The target is a NERD domain-containing protein from a Deltaproteobacteria bacterium.

Target sequence: MAVRGCGAECAFLESEIVMKQKRPKMHAGDIEIAIAHRYGWRRYFIVPNVHWGLNFWHELDMLVVSPVGWATEIEIKVSASDLKADKKKIHGHRSDRIRQLYFAVPEDLRAKAMELIPERAGLIIVKPDMAPYAYGKTEIVKTPKTNSGARKLNEKELQKLGKLAAMRIWSLKAVVYRQQREKVKLL

Starting nanobody, numbered sequentially along the chain: QVQLQESGGGLVQPGGSLRLSCAASGLTGRIFDMSWYRQAPGKERELVATTQVVPDVNQYADSVKGRFTISRDNAKNTVSLQMNSLKPEDTAVYYCNLEVDVRGRGYEYWGQGTQVTVSS

Folding the sequences together gives this model.
């Protein structure tokens, strides 16, 4: 009866104070969730993978919109090659709808990200949180420069963003239900 | 009823210092951003400094960086702006701005302004 919540070395955690913990590799989804939790999705309007409907000329990984309409772009990179590839993007993450730009990376990319991200960008480091069911921990290590040319999203833009988010909820729900149905068939 | 009380403006000689303060009363939500703006005669209002509760950072206009310091007291709903090494170009009416969240709905409040004059 082996339980693998945190890897092979975690067996018998209940009966002994002998704990070997592996640091889990942070994937893009782990970083997304940690950041969404940091801002608070009950207060901020947070949408992943924005690519149409808002007259943005570029795609972005994560958009965080304040209650009064200020948008922050968060670009998630999980490898040095991702960072280098992002540097070649023509649009440079510039938009009159984006007030602040952050890059978010796992702990092991801190030094490389500080070297490669645009000077105007801020930097968020995301670390595993070892508590059960915890989201990752976030650390702001560089603050962004505010884009003085930015404006708040207007009501029409917010409505389009809301429609995108709603469509994605149903797409994801369909995937989850299919997976659940396939799992039940195998039982 | 939300009310913003600004204080600390006045006349000062070049190189001098002032500390502006803005206290909010009557709030029913959580402040998530506090800012200072300024407007000189014949010019558009410009952002001077902002303090964000999340992700807990401060930002400054390039023209004031290193000379001005924004700070906040969340328990008292107060934001302050320490202005050092003042220059005649800093002469303006300074406005405090609060952005408040009430159950996901955003509200913006402005102070009435306080005059800062830097002159010999």

All structures and effects here are computed, with outcomes judged by interface scores rather than experiment.

## D101 in CDR3

Q: What does D101F do to the starting design, our first template?

A: The score is essentially unchanged, so the template stays. Aspartate rests against target P67; phenylalanine keeps that contact and also reaches R43, without a clear gain.

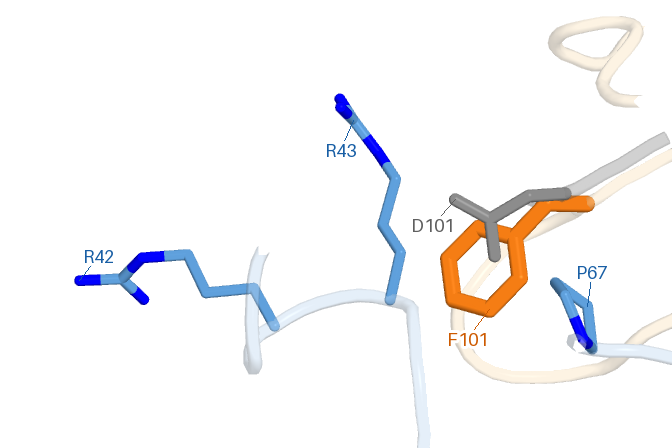
D101F near target R42, R43 and P67, with the old side chain gray, the new one orange and target residues blue. Throughout, dashed lines are the polar contacts of just the one model drawn; a bond that most other predictions lack is treated as absent in the text.

## Q52 in CDR2

Q: How does Q52W fare?

A: It is inferior by the score. Glutamine hydrogen-bonds to target Q100, whereas the tryptophan variant cannot be placed reliably. The large indole may not fit.

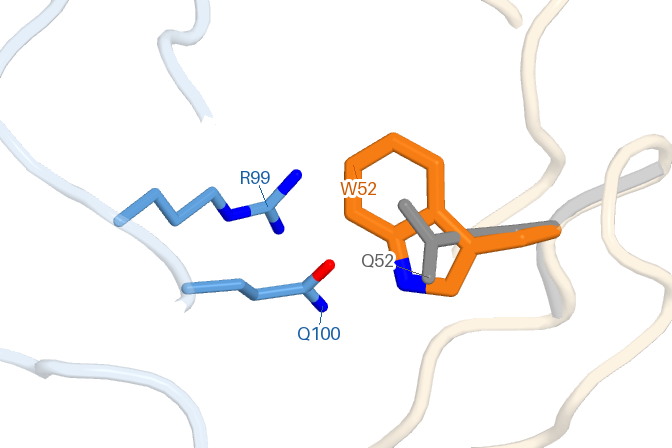
Q52W laid onto the template's pose, beside target R99 and Q100.

## Q52 again

Q: What about Q52H?

A: This variant is superior by the score and becomes the template. Histidine gives up the bond to target Q100 and finds no stable partner. Meanwhile, target R99 trades its salt bridge with binder D33 for a hydrogen bond with framework Y37, so the benefit may be indirect.

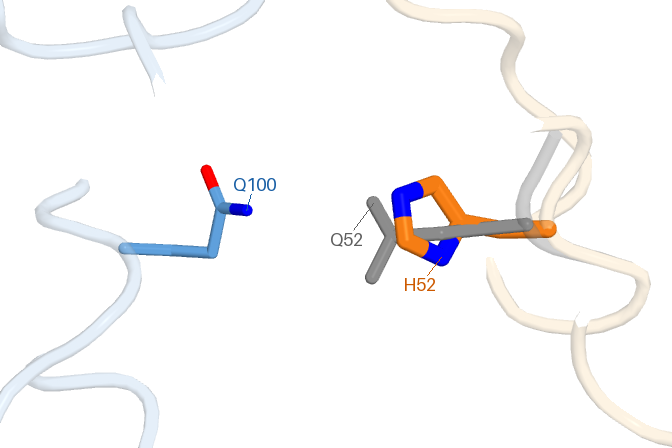
Q52H beside target Q100.

## P55 in CDR2

Q: What follows from P55L?

A: The score rates it far superior, and it is carried forward. Like proline, leucine makes a backbone hydrogen bond to target R38 and lies against Y39 and I140, though packing on R38 is lost. Binder F32 shifts from target V68 to R43 and Y44. Leucine may suit the hydrophobic patch better, or removing proline may relax the loop.

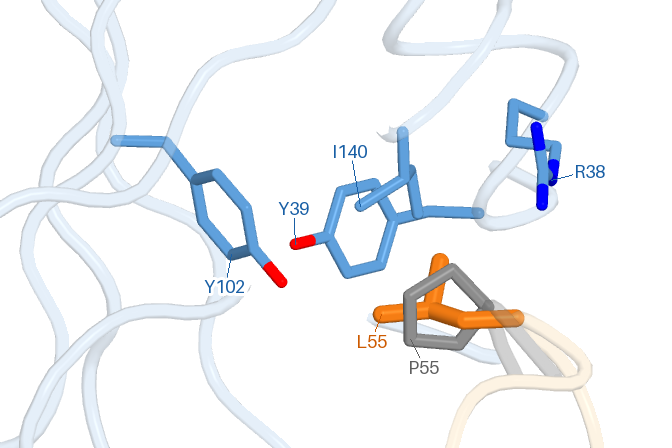
P55L among target R38, Y39, Y102 and I140.

## R30 in CDR1

Q: Does R30S make a difference?

A: The score is about level, and R30 stays. Arginine presses against target R43, positive beside positive, while serine only grazes it. Binder F32 moves from target R43 and Y44 to S66 and V68, and binder D101 meets R43. Any relief of repulsion may be offset by lost packing.

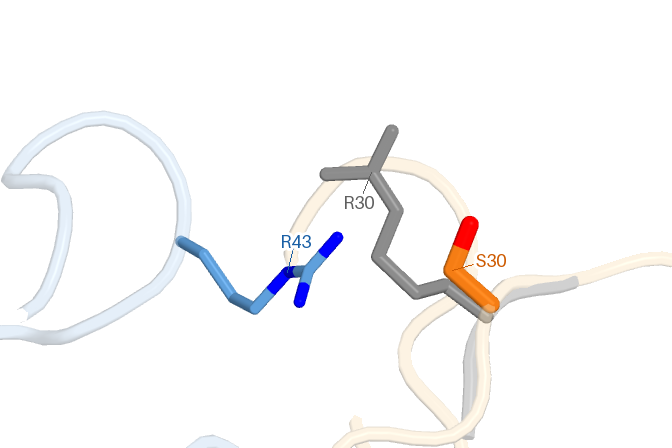
R30S beside target R43.

## Q59 in CDR2

Q: How does Q59H compare?

A: By the score it is inferior. Glutamine hydrogen-bonds to target Q100, T146 and the backbone of P144. Histidine still leans on T143 and P144 and adds packing on Q100, but exchanges those bonds for one to Y102. A flexible amide, both donor and acceptor, probably serves this polar cluster better.

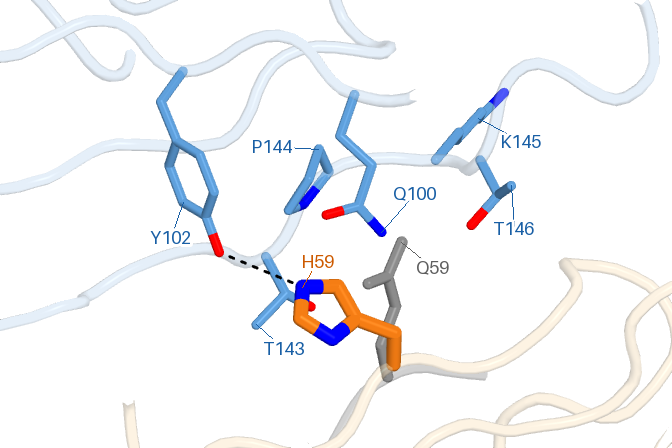
Q59H among target Q100, Y102, T143, P144 and T146.

## V54 in CDR2

Q: What happens with V54R?

A: The variant is far inferior by the score. Valine nestles against target Y39 and Y44; arginine leaves them and hydrogen-bonds to H37 and R38. Binder V57 also loses its packing on target T143, and binder Q59 on P144. The long, charged side chain seems to displace the loop.

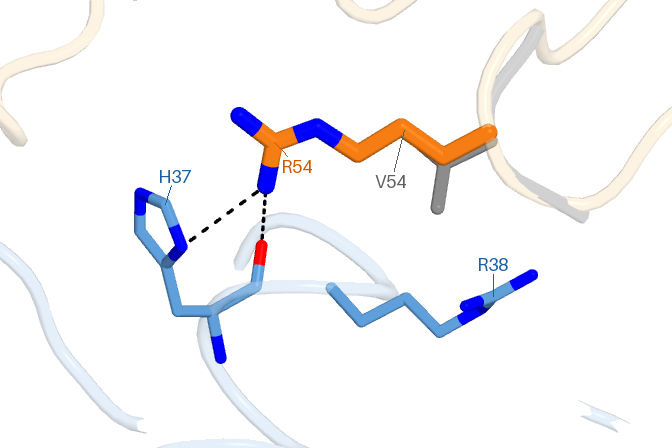
V54R near target H37 and R38, with the old binder laid onto the new pose.

## F32, L55 and E108

Q: What does F32V+L55Y+E108T do across the three CDRs?

A: It scores as far inferior, with no dependable binding pose. In the template, F32 covers target R43, Y44 and P67, L55 sits on Y39 and I140, and E108 forms a salt bridge with K152. Threonine cannot supply that charge, and tyrosine may crowd its site, but no single substitution can be blamed.

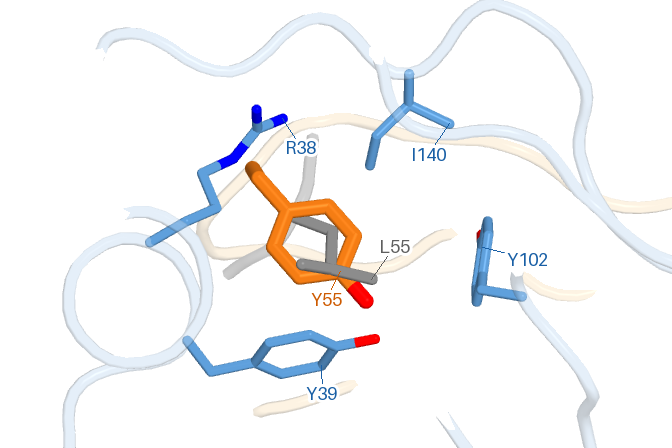
L55Y laid onto the template's pose, among target R38, Y39, Y102 and I140.

## G106 in CDR3

Q: How about G106F?

A: The score marks it far inferior. Glycine only brushes target P67 and V68, and with phenylalanine the docking becomes uncertain. The loop may need glycine's flexibility or lack room for a side chain.

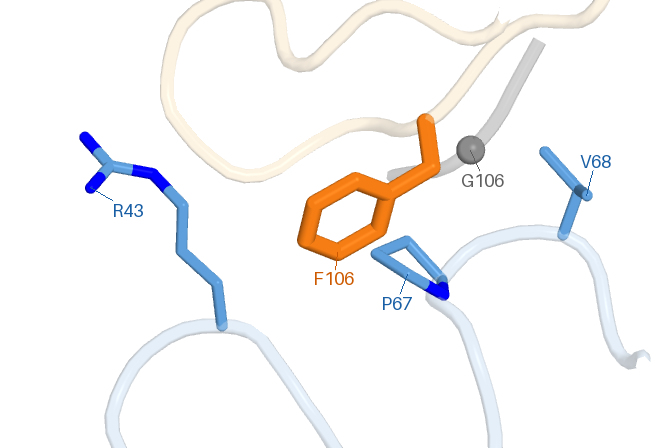
G106F near target R43, P67 and V68.

## Y107 in CDR3

Q: What is the effect of Y107F?

A: It ties with the template by the score and is not kept. Either ring just skims target V68, so the hydroxyl appears to contribute little.

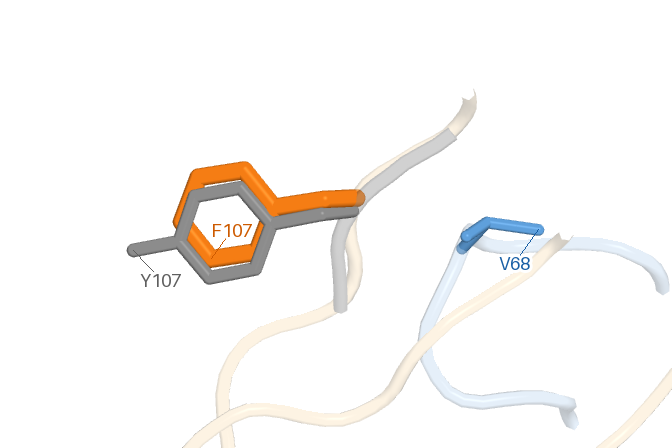
Y107F beside target V68.

## E99 in CDR3

Q: Where does E99L rank?

A: It is far inferior by the score. Both side chains touch target V68, but only glutamate can accept the hydrogen bond from W70. That polar link likely matters more than extra hydrophobicity.

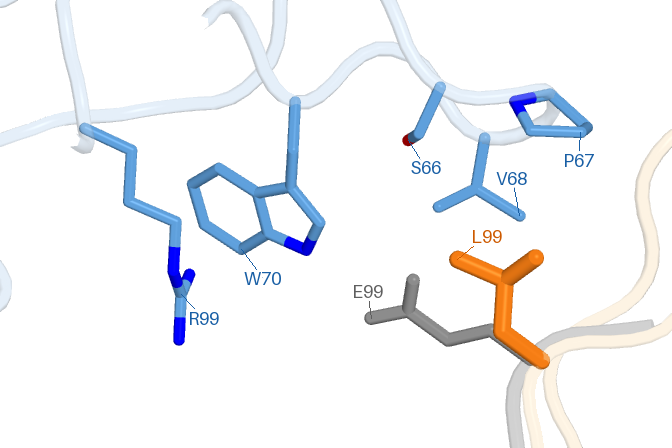
E99L among target S66, V68, W70 and R99.

## F32, N58 and G106

Q: What comes of F32W+N58Q+G106A, with a substitution in each CDR?

A: By the score it is far inferior, and its placement is unresolved. Every substitution adds bulk: at F32, which lies on target R43, Y44 and P67, and at N58 and G106, which hardly reach the target. Crowding or loop strain is plausible, but the effects cannot be separated.

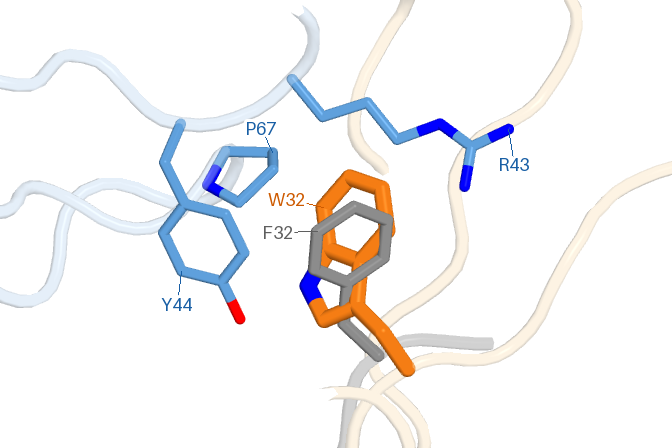
F32W near target R43, Y44 and P67.

## N58 in CDR2

Q: What does N58S do alone?

A: This variant scores as far inferior. Asparagine and serine each make only glancing contact with target T143, so the contacts do not explain the drop.

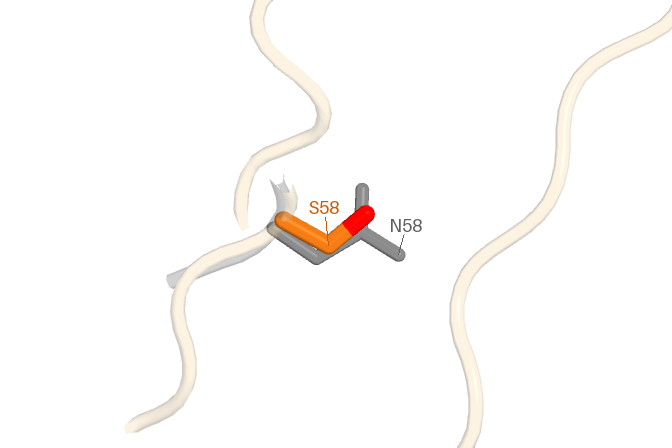
N58S, with no target residue close enough to be drawn.

## V57 in CDR2

Q: How does V57P turn out?

A: The score finds it far inferior. Valine fits against target I140 and T143, while the proline variant has no trustworthy pose. Proline restricts the backbone and removes its amide hydrogen, which may distort CDR2.

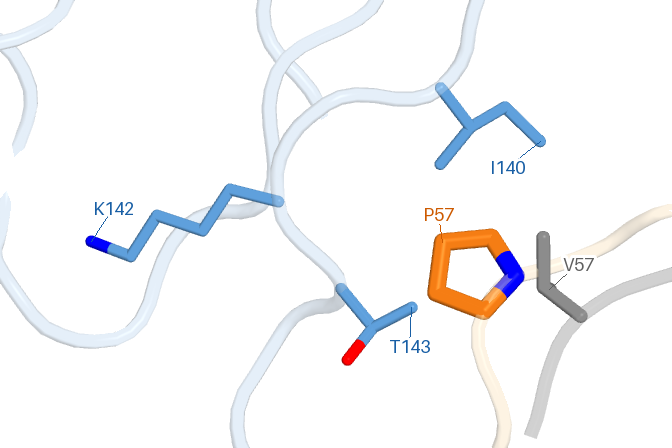
V57P laid onto the template's pose, near target I140, K142 and T143.

## F32, D101 and Y107

Q: What does F32A+D101F+Y107V do in CDR1 and CDR3?

A: It is superior by the score and becomes the template. Alanine keeps only target P67, while F101 now covers R43, Y44 and P67, as F32 did. V107, like tyrosine, scarcely meets target V68. Binder V54 gains a backbone hydrogen bond to target R38, E99 a hydrogen bond to S66, and E108 contact with V68; binder Q59 leaves T143.

D101F alone was neutral in the starting design, so shrinking F32 may make room for the new ring, though no substitution can be credited separately.

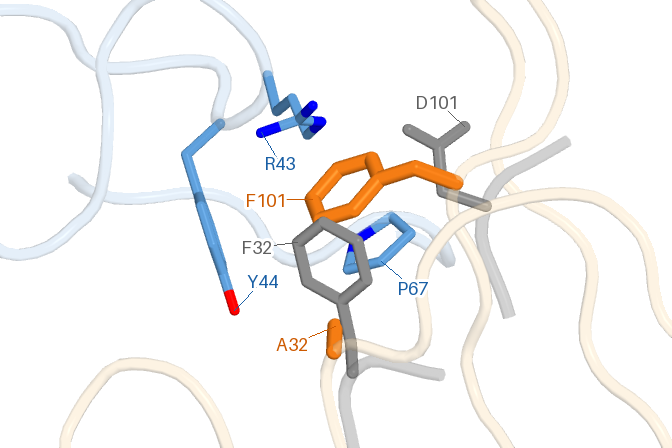
F32A and D101F beside target R43, Y44 and P67.

## F101 in CDR3

Q: What does F101L change?

A: The result is inferior by the score, so F101 stays. Leucine holds target R43 and P67 but misses Y44. Binder V54 also loses its backbone bond to target R38 and touches R43. With alanine at binder position 32, this patch seems to need the ring's reach.

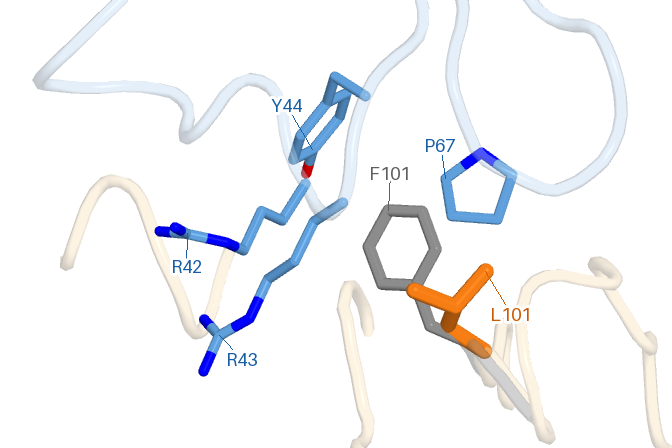
F101L among target R42, R43, Y44 and P67.

## The design and its target

The best design carries F32A+Q52H+P55L+D101F+Y107V. It is far superior to the start by the score, and its interface is predicted with confidence.

Final sequence: QVQLQESGGGLVQPGGSLRLSCAASGLTGRIADMSWYRQAPGKERELVATTHVVLDVNQYADSVKGRFTISRDNAKNTVSLQMNSLKPEDTAVYYCNLEVFVRGRGVEYWGQGTQVTVSS

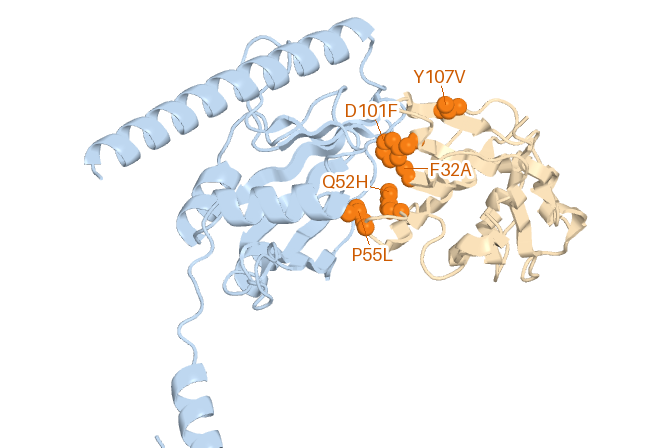
The final complex, target pale blue and binder pale orange, with side chains that differ from the start as orange spheres.

The predictions favor aliphatic side chains in CDR2: V54 against target Y39 and Y44, L55 against Y39, and V57 against I140 and T143, with the loop's backbone bonded to R38. They also favor one phenylalanine across target R43, Y44 and P67, best supplied by binder F101 together with A32.

Around this packing, they favor polar partners: binder Q59 for target Q100, T146 and the P144 backbone, and binder E99 for target S66 and W70. The final model also pairs binder Y37 with target R99, and acidic binder D62 and E108 with target K145 and K152, though these were not tested singly.

On the binder, positions 30 and 107 look tolerant, while N58 and G106 are best retained despite their minimal contact. The predictions argue against tryptophan at 52, arginine at 54, proline at 57, and giving up the hydrogen bonds of Q59 or E99.